Target, a DUF397 domain-containing protein from Streptomycetaceae: MSEKNDLYSAPLDGEWIKSSHSTTNGDACVRLMKITGGVAVDDSKSPHREPLRYTPTELTAFIQAAKAGEFDHLIDDTEN

Starting binder, an 88-residue minibinder: LPVPDVKGWSDEEMRAAFNQFVGRWLQAPESEKRAVAKQVLELALRIAKNAKDKSYGAAVVPLGLMLYKRPEMVKEFVRMMKEEPLNQ

The site on the target is largely hydrophobic. A helical stretch supplies Leu59, Phe62, Ile63, Phe71, Leu74 and Ile75, neighbouring strands add Val30, Leu32, Val41, Leu52 and Tyr54, and charged residues such as Asp43, Arg49, Glu70 and Asp72 lie around them. The binder covers this surface mainly with its third and fourth helices, helped by its first. All structures and outcomes here are computational estimates, and none has been measured. Each mutant is compared with the incumbent, the best design so far, which to begin with is the starting binder.

The first mutant has methionine in place of Lys82 and is predicted to bind about as well as the incumbent. In the binder's fourth helix, the lysine forms a salt bridge with target Asp72 and a hydrogen bond to the backbone of target Ala66. Methionine gives up both, but still rests against target Ala66 and Ile75 and keeps a backbone hydrogen bond to target Lys67. The charge appears dispensable, though new contacts from binder Glu84 may compensate. The lysine stays.

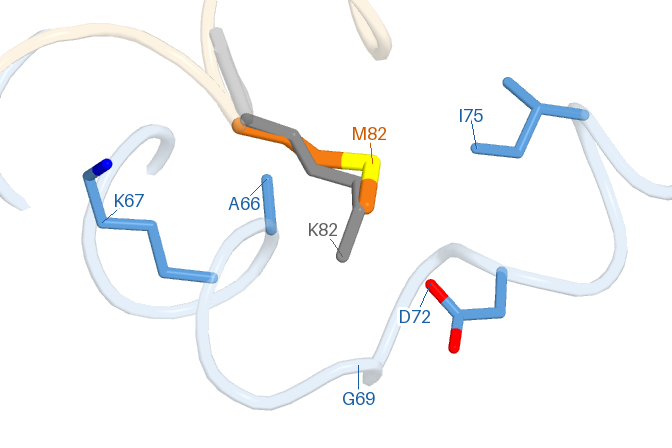
Methionine (orange) in place of binder Lys82 (gray), with target Ala66, Lys67, Asp72 and Ile75 in blue. Here and below, any dashes link polar atoms that lie close in one sampled model; a bond that most other predictions lack is treated as absent in the text.

Glutamine in place of Ala58, together with leucine in place of Met66, leaves predicted affinity essentially unchanged. Both sit in the binder's third helix. The glutamine reaches target Thr57, and the leucine adds target Phe62 to the methionine's contact with target Leu52. Meanwhile binder Phe77 loses target Leu59 and binder Leu86 loses target Ile63, so gains and losses may cancel. Neither mutation is kept.

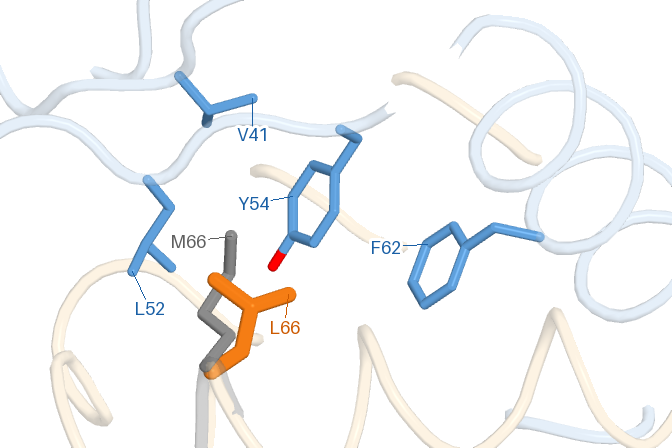
Leucine in place of binder Met66, with target Val41, Leu52, Tyr54 and Phe62.

With proline in place of Ser55, the complex is predicted to be no more or less stable. Serine and proline both only graze target Ala61 and Gln64 from the third helix, which may be why the swap matters so little. The incumbent stands.

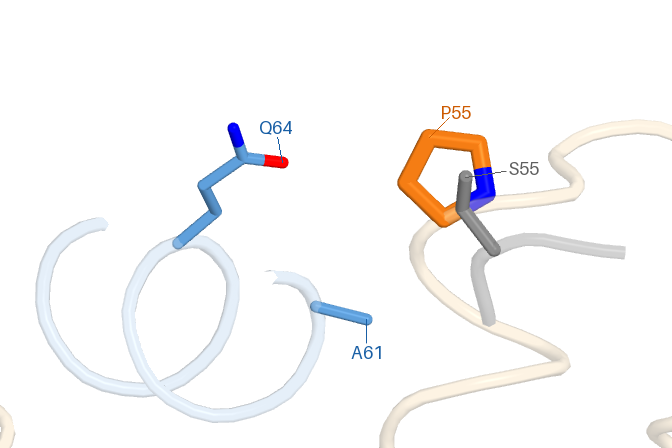
Proline in place of binder Ser55, with target Ala61 and Gln64.

Isoleucine in place of Met80 is also neutral for predicted binding. The methionine, in the fourth helix, lies against target Ser19, Val30 and Leu32, and the shorter, branched isoleucine no longer reaches Leu32. Nearby contacts shuffle in both directions, with binder Phe77 gaining target Tyr54 and binder Val74 losing target Leu74. Methionine is retained.

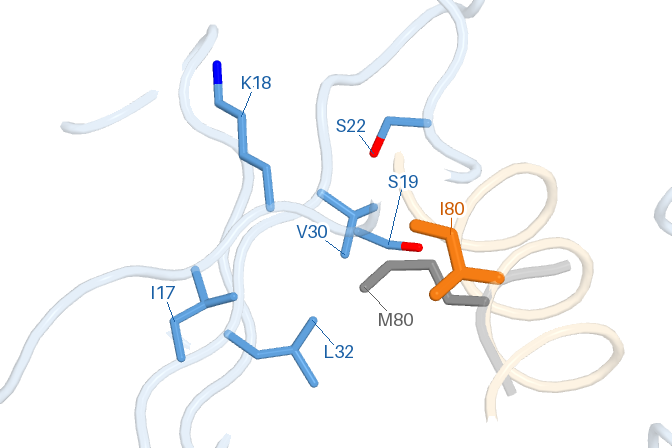
Isoleucine in place of binder Met80, with target Ser19, Val30 and Leu32.

Next come histidine in place of Lys82 and leucine in place of Gln88, giving a predicted binder on a par with the incumbent. Histidine still touches target Ala66 and keeps the backbone bond to target Lys67, but loses the salt bridge and the contact with target Ile75. At the end of the binder chain, leucine finds target Val39, where glutamine only brushed target Thr60. This pair is set aside.

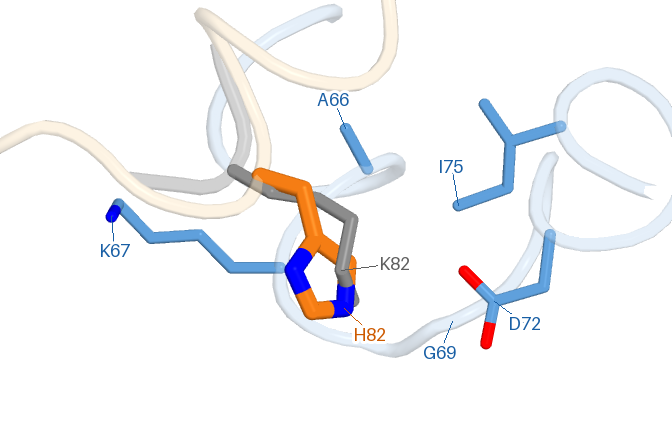
Histidine in place of binder Lys82, with target Ala66, Lys67, Asp72 and Ile75.

Tyrosine in place of Leu65, with glutamine in place of Lys82, is not expected to shift affinity. The leucine, in the third helix, lies on target Leu52 and Tyr54, whereas tyrosine makes no lasting contact. Glutamine preserves much of the lysine's polar role, bonding to the target backbone at Ala66 and turning the salt bridge with target Asp72 into a hydrogen bond. The packing at binder position 65 seems to count for little, and neither change is adopted.

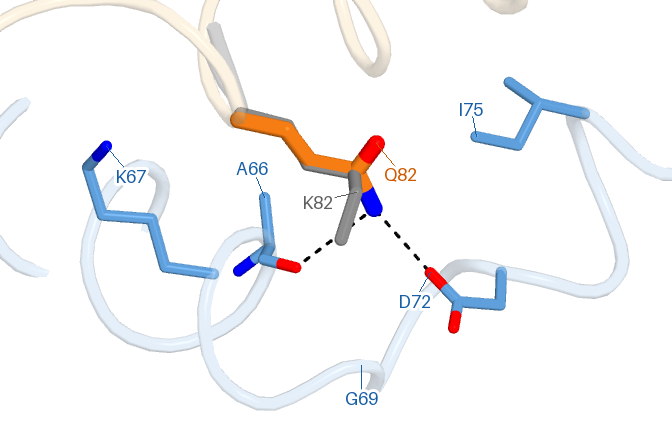
Glutamine in place of binder Lys82, with target Ala66, Lys67 and Asp72.

A mutant with alanine in place of both Leu63 and Glu72 comes out level in predicted binding. In the third helix, Ala63 still touches target Phe62 and Phe71 but lets go of target Leu74. In the fourth, removing the glutamate ends both a salt bridge with target Arg49 and a close approach to the like-charged target Asp43, effects that may offset each other. Binder Phe18 and Met66 also gain aromatic contacts, perhaps making up for the smaller side chain at 63. The incumbent is unchanged.

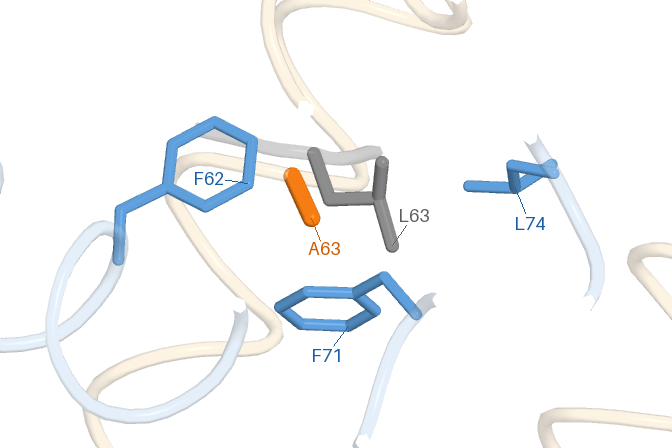
Alanine in place of binder Leu63, with target Phe62, Phe71 and Leu74.

Glutamate in place of Leu45, combined with methionine in place of Glu84, is predicted to stabilize the complex. Position 45, in the binder's second helix, has no persistent target contact with either residue. Position 84 is in the loop after the fourth helix, where glutamate only skims target Ser19, Ser20 and Lys67. Methionine settles against target Ile63 and makes a backbone hydrogen bond to Lys67. Binder Ser55 also gains a hydrogen bond to target Gln64, and binder Phe77 reaches target Tyr54. A flexible nonpolar side chain plausibly suits Ile63 better than a carboxylate does, but the two mutations are not tested apart, so the credit belongs to the pair. Both are carried forward in the new incumbent.

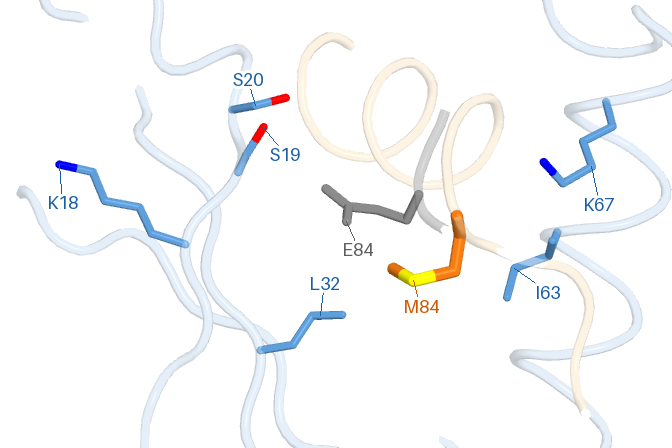
Methionine in place of binder Glu84, with target Ser19, Ser20, Ile63 and Lys67.

On this background, proline in place of Ser55 and serine in place of Ala58 make no clear difference to predicted affinity. Proline cannot donate the hydrogen bond that Ser55 now makes to target Gln64, and position 58 stays marginal beside target Ala61. Binder Met73 also slips off target Leu52. The hydrogen bond looks expendable, and the incumbent holds.

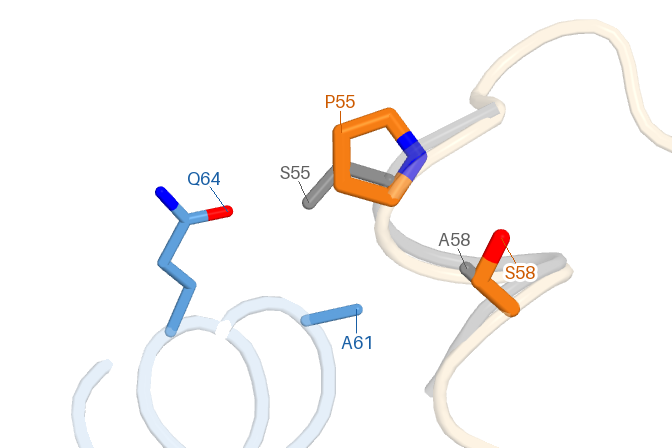
Proline in place of binder Ser55 and serine in place of binder Ala58, with target Ala61 and Gln64.

Serine in place of Leu1 yields a better predicted binder. Neither residue at the start of the binder chain is in steady contact with the target, so the contacts do not explain the gain. Serine is commonly more comfortable than leucine at a solvent-exposed terminus, but that is only a guess here. This mutant becomes the incumbent, carrying Ser1, Glu45 and Met84.

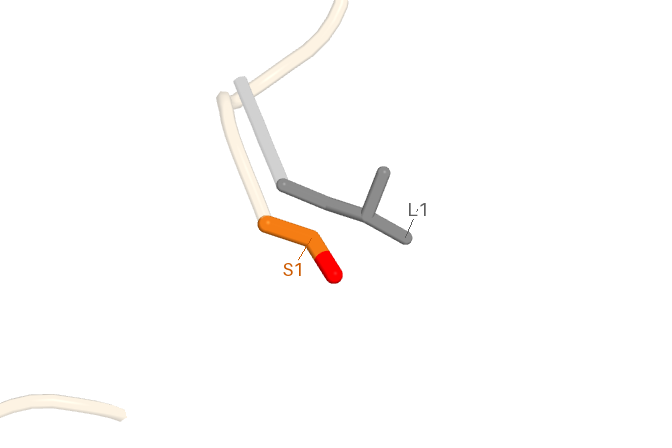
Serine in place of binder Leu1, with no target residue near enough to draw.

Methionine in place of Leu63 plus valine in place of Leu65 has no evident effect on the predicted stability of the complex. Methionine covers the same target residues as leucine, namely Phe62, Phe71 and Leu74, while the shorter valine largely withdraws from target Leu52. Position 63 seems to accept nonpolar side chains of different shapes. Both leucines remain.

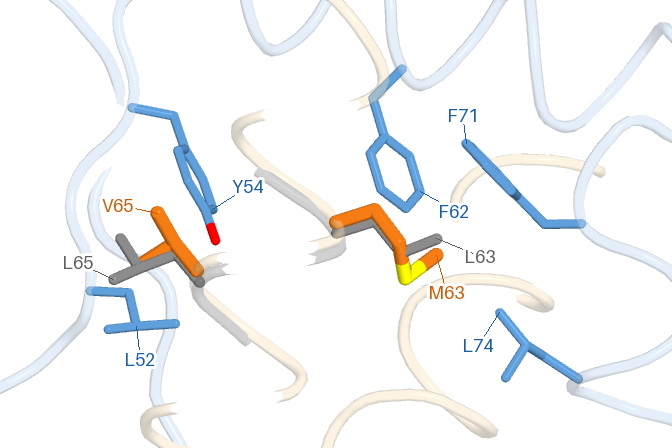
Methionine in place of binder Leu63 and valine in place of binder Leu65, with target Leu52, Tyr54, Phe62, Phe71 and Leu74.

Pairing valine in place of Leu65 with methionine in place of Lys82 is expected to leave affinity about where it is. Valine again scarcely reaches target Leu52, and methionine again keeps the packing on target Ala66 and Ile75 without the salt bridge. Other fourth-helix residues pick up target Ala28, Val30 and Leu32, for no net benefit. Neither mutation goes forward.

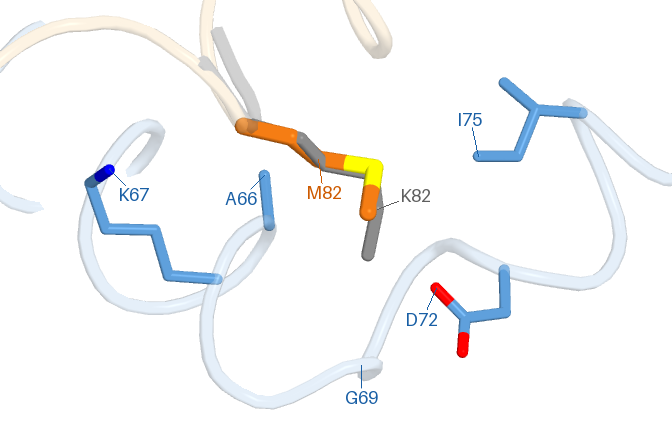
Methionine in place of binder Lys82, with target Ala66, Lys67, Asp72 and Ile75.

Methionine in place of Trp9 gives an equivalent predicted binder. This loop position makes no stable contact with the target before or after, which fits the lack of effect. Tryptophan stays.

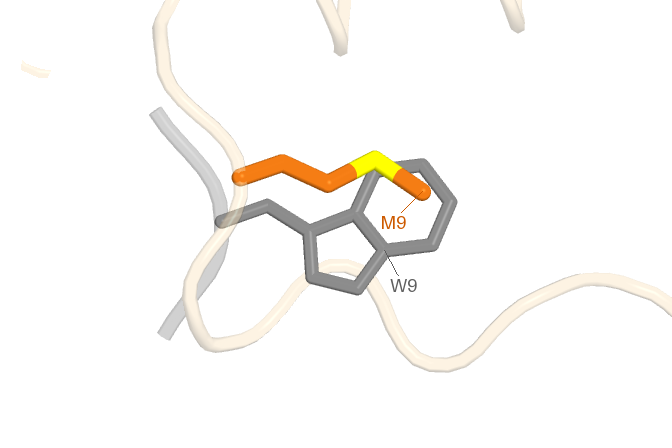
Methionine in place of binder Trp9, with no target residue within drawing range.

Valine in place of Met73, along with tyrosine in place of Met84, is predicted to destabilize the complex. From the fourth helix, Met73 stretches across target Val30, Val41, Asp42, Asp43 and Leu52. Valine keeps Val30 and Asp43 and picks up target Ala28, but falls short of the rest. Binder Val78 also loses target Phe62 and Phe71, and binder Leu63 loses target Leu74. Tyr84 retains the methionine's contacts, so the short side chain at 73 is the likelier cause, though the bulky tyrosine could also disturb the fit. Both methionines are kept.

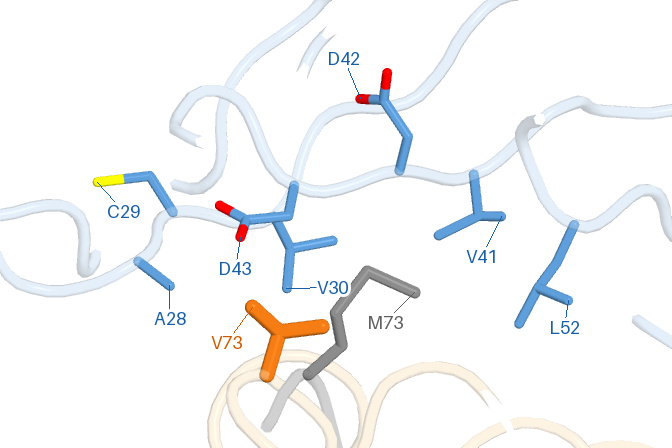
Valine in place of binder Met73, with target Ala28, Val30, Val41, Asp42, Asp43 and Leu52.

With phenylalanine in place of Leu65, predicted binding stays much the same. The ring lies on target Leu52 as the leucine does. Taken with the tyrosine and valine mutants, this suggests a permissive position where extra bulk buys nothing. The incumbent keeps its leucine.

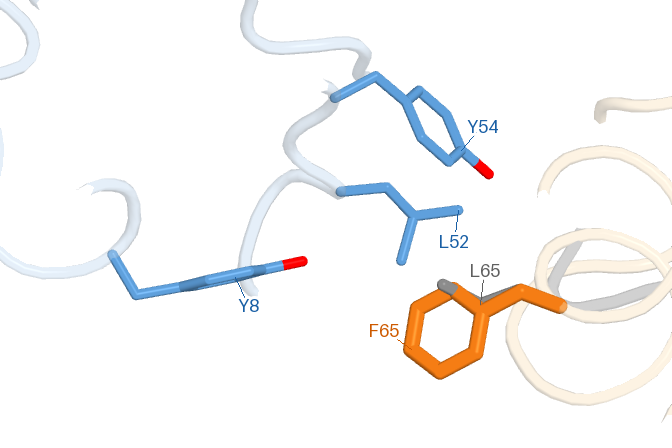
Phenylalanine in place of binder Leu65, with target Tyr8, Leu52 and Tyr54.

Valine in place of Leu26 and phenylalanine in place of Met66 are together expected to reduce affinity. Leu26, in the first helix, rests on target His73 and Leu74, while valine only just reaches Leu74. Phe66 keeps target Leu52 and Tyr54 and extends to target Val41, but binder Met73 loses Leu52, possibly crowded out by the ring. Either the thinner packing or the crowding could be responsible, and the pair is dropped.

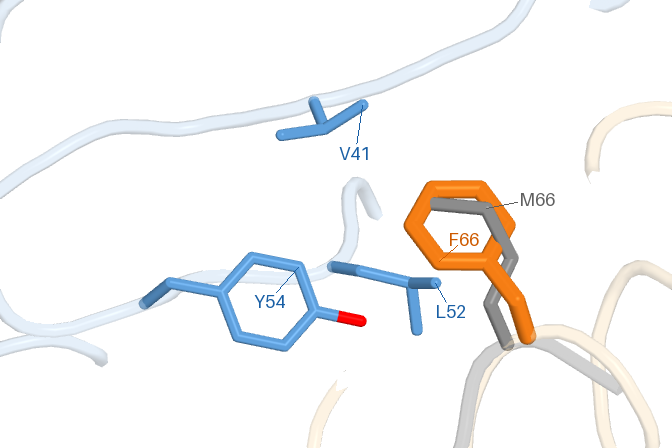
Phenylalanine in place of binder Met66, with target Val41, Leu52 and Tyr54.

The mutant with methionine in place of Lys75 and tryptophan in place of Glu76 is a poorer predicted binder. In the fourth helix, Met75 touches target Ile75 just as the lysine does, and Trp76 keeps target Val30 but loses target Ser22. So small a change in contacts hardly accounts for the result. Trading two charged residues for nonpolar ones may suit this partly polar border badly. Neither is retained.

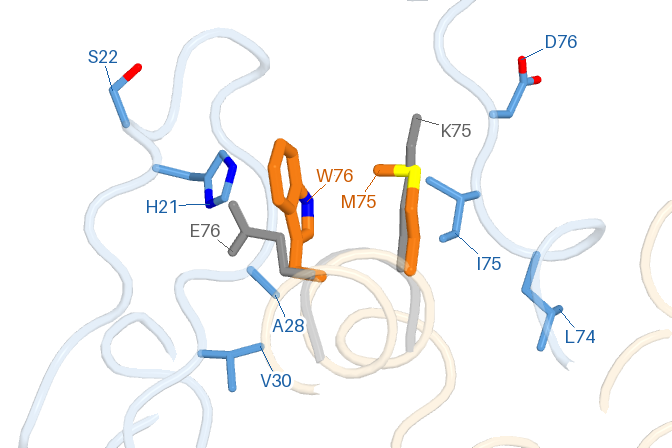
Tryptophan in place of binder Glu76 and methionine in place of binder Lys75, with target Ser22, Val30 and Ile75.

Isoleucine in place of Ala59, with glutamine in place of Pro62, is predicted to destabilize the complex. In the third helix, isoleucine reaches beyond target Ala61 to Phe62 and Phe71. Glutamine still touches target Tyr54 and Glu58, but loses the proline's backbone hydrogen bond to Tyr54 and its packing on target Phe62. Binder Lys69 and Met73 both come off target Leu52, and the bond from binder Ser55 to target Gln64 disappears. The larger side chains may shift the helix on the target, although their effects cannot be separated. The incumbent stays.

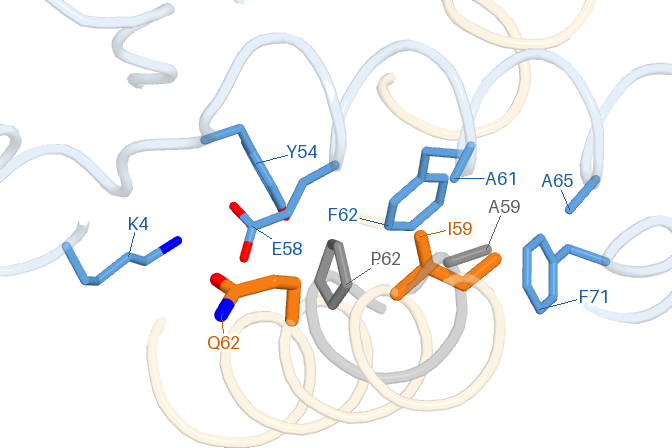
Isoleucine in place of binder Ala59 and glutamine in place of binder Pro62, with target Tyr54, Glu58, Ala61, Phe62 and Phe71.

The best design overall has serine in place of Leu1, glutamate in place of Leu45 and methionine in place of Glu84. It is a far better predicted binder than the starting design, and its interface is modelled with confidence.

Final binder: SPVPDVKGWSDEEMRAAFNQFVGRWLQAPESEKRAVAKQVLELAERIAKNAKDKSYGAAVVPLGLMLYKRPEMVKEFVRMMKEMPLNQ

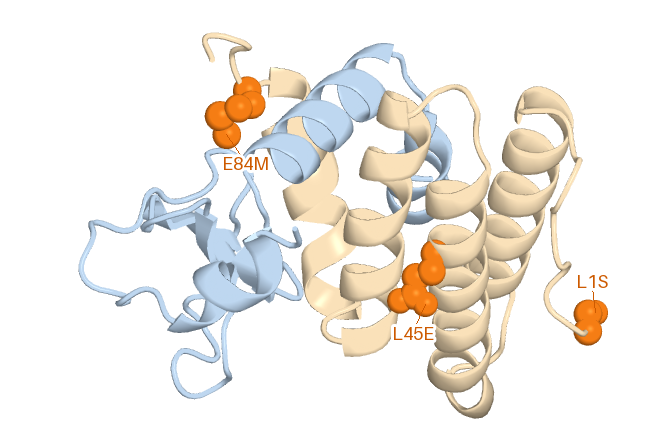
The final complex, with the target in pale blue, the binder in pale orange and the side chains that differ from the start as orange spheres.

For this target, the predictions favor broad nonpolar coverage. Binder Leu63, Phe77, Val78 and Met81 gather around target Phe62, while binder Val22, Trp25 and Leu26 cover target Leu74. Over the target strands, the models favor a long, flexible side chain at binder position 73 and a medium aliphatic one at 66. They also favor compact residues at binder positions 59 and 62, and methionine at 84 against target Ile63. Away from the interface, polar residues at binder positions 1 and 45 accompany the predicted gains.

Binder positions 55, 58 and 65 are forgiving, and 63 accepts alanine or methionine. Position 82 tolerates losing its salt bridge, with every variant keeping the backbone bond to target Lys67. The changes to avoid are known only as pairs on the binder: Val73 with Tyr84, Val26 with Phe66, Met75 with Trp76, and Ile59 with Gln62. Taken together, the predictions favor preserving the reach of the existing nonpolar side chains, keeping the charges at binder positions 75 and 76, and being sparing with added bulk.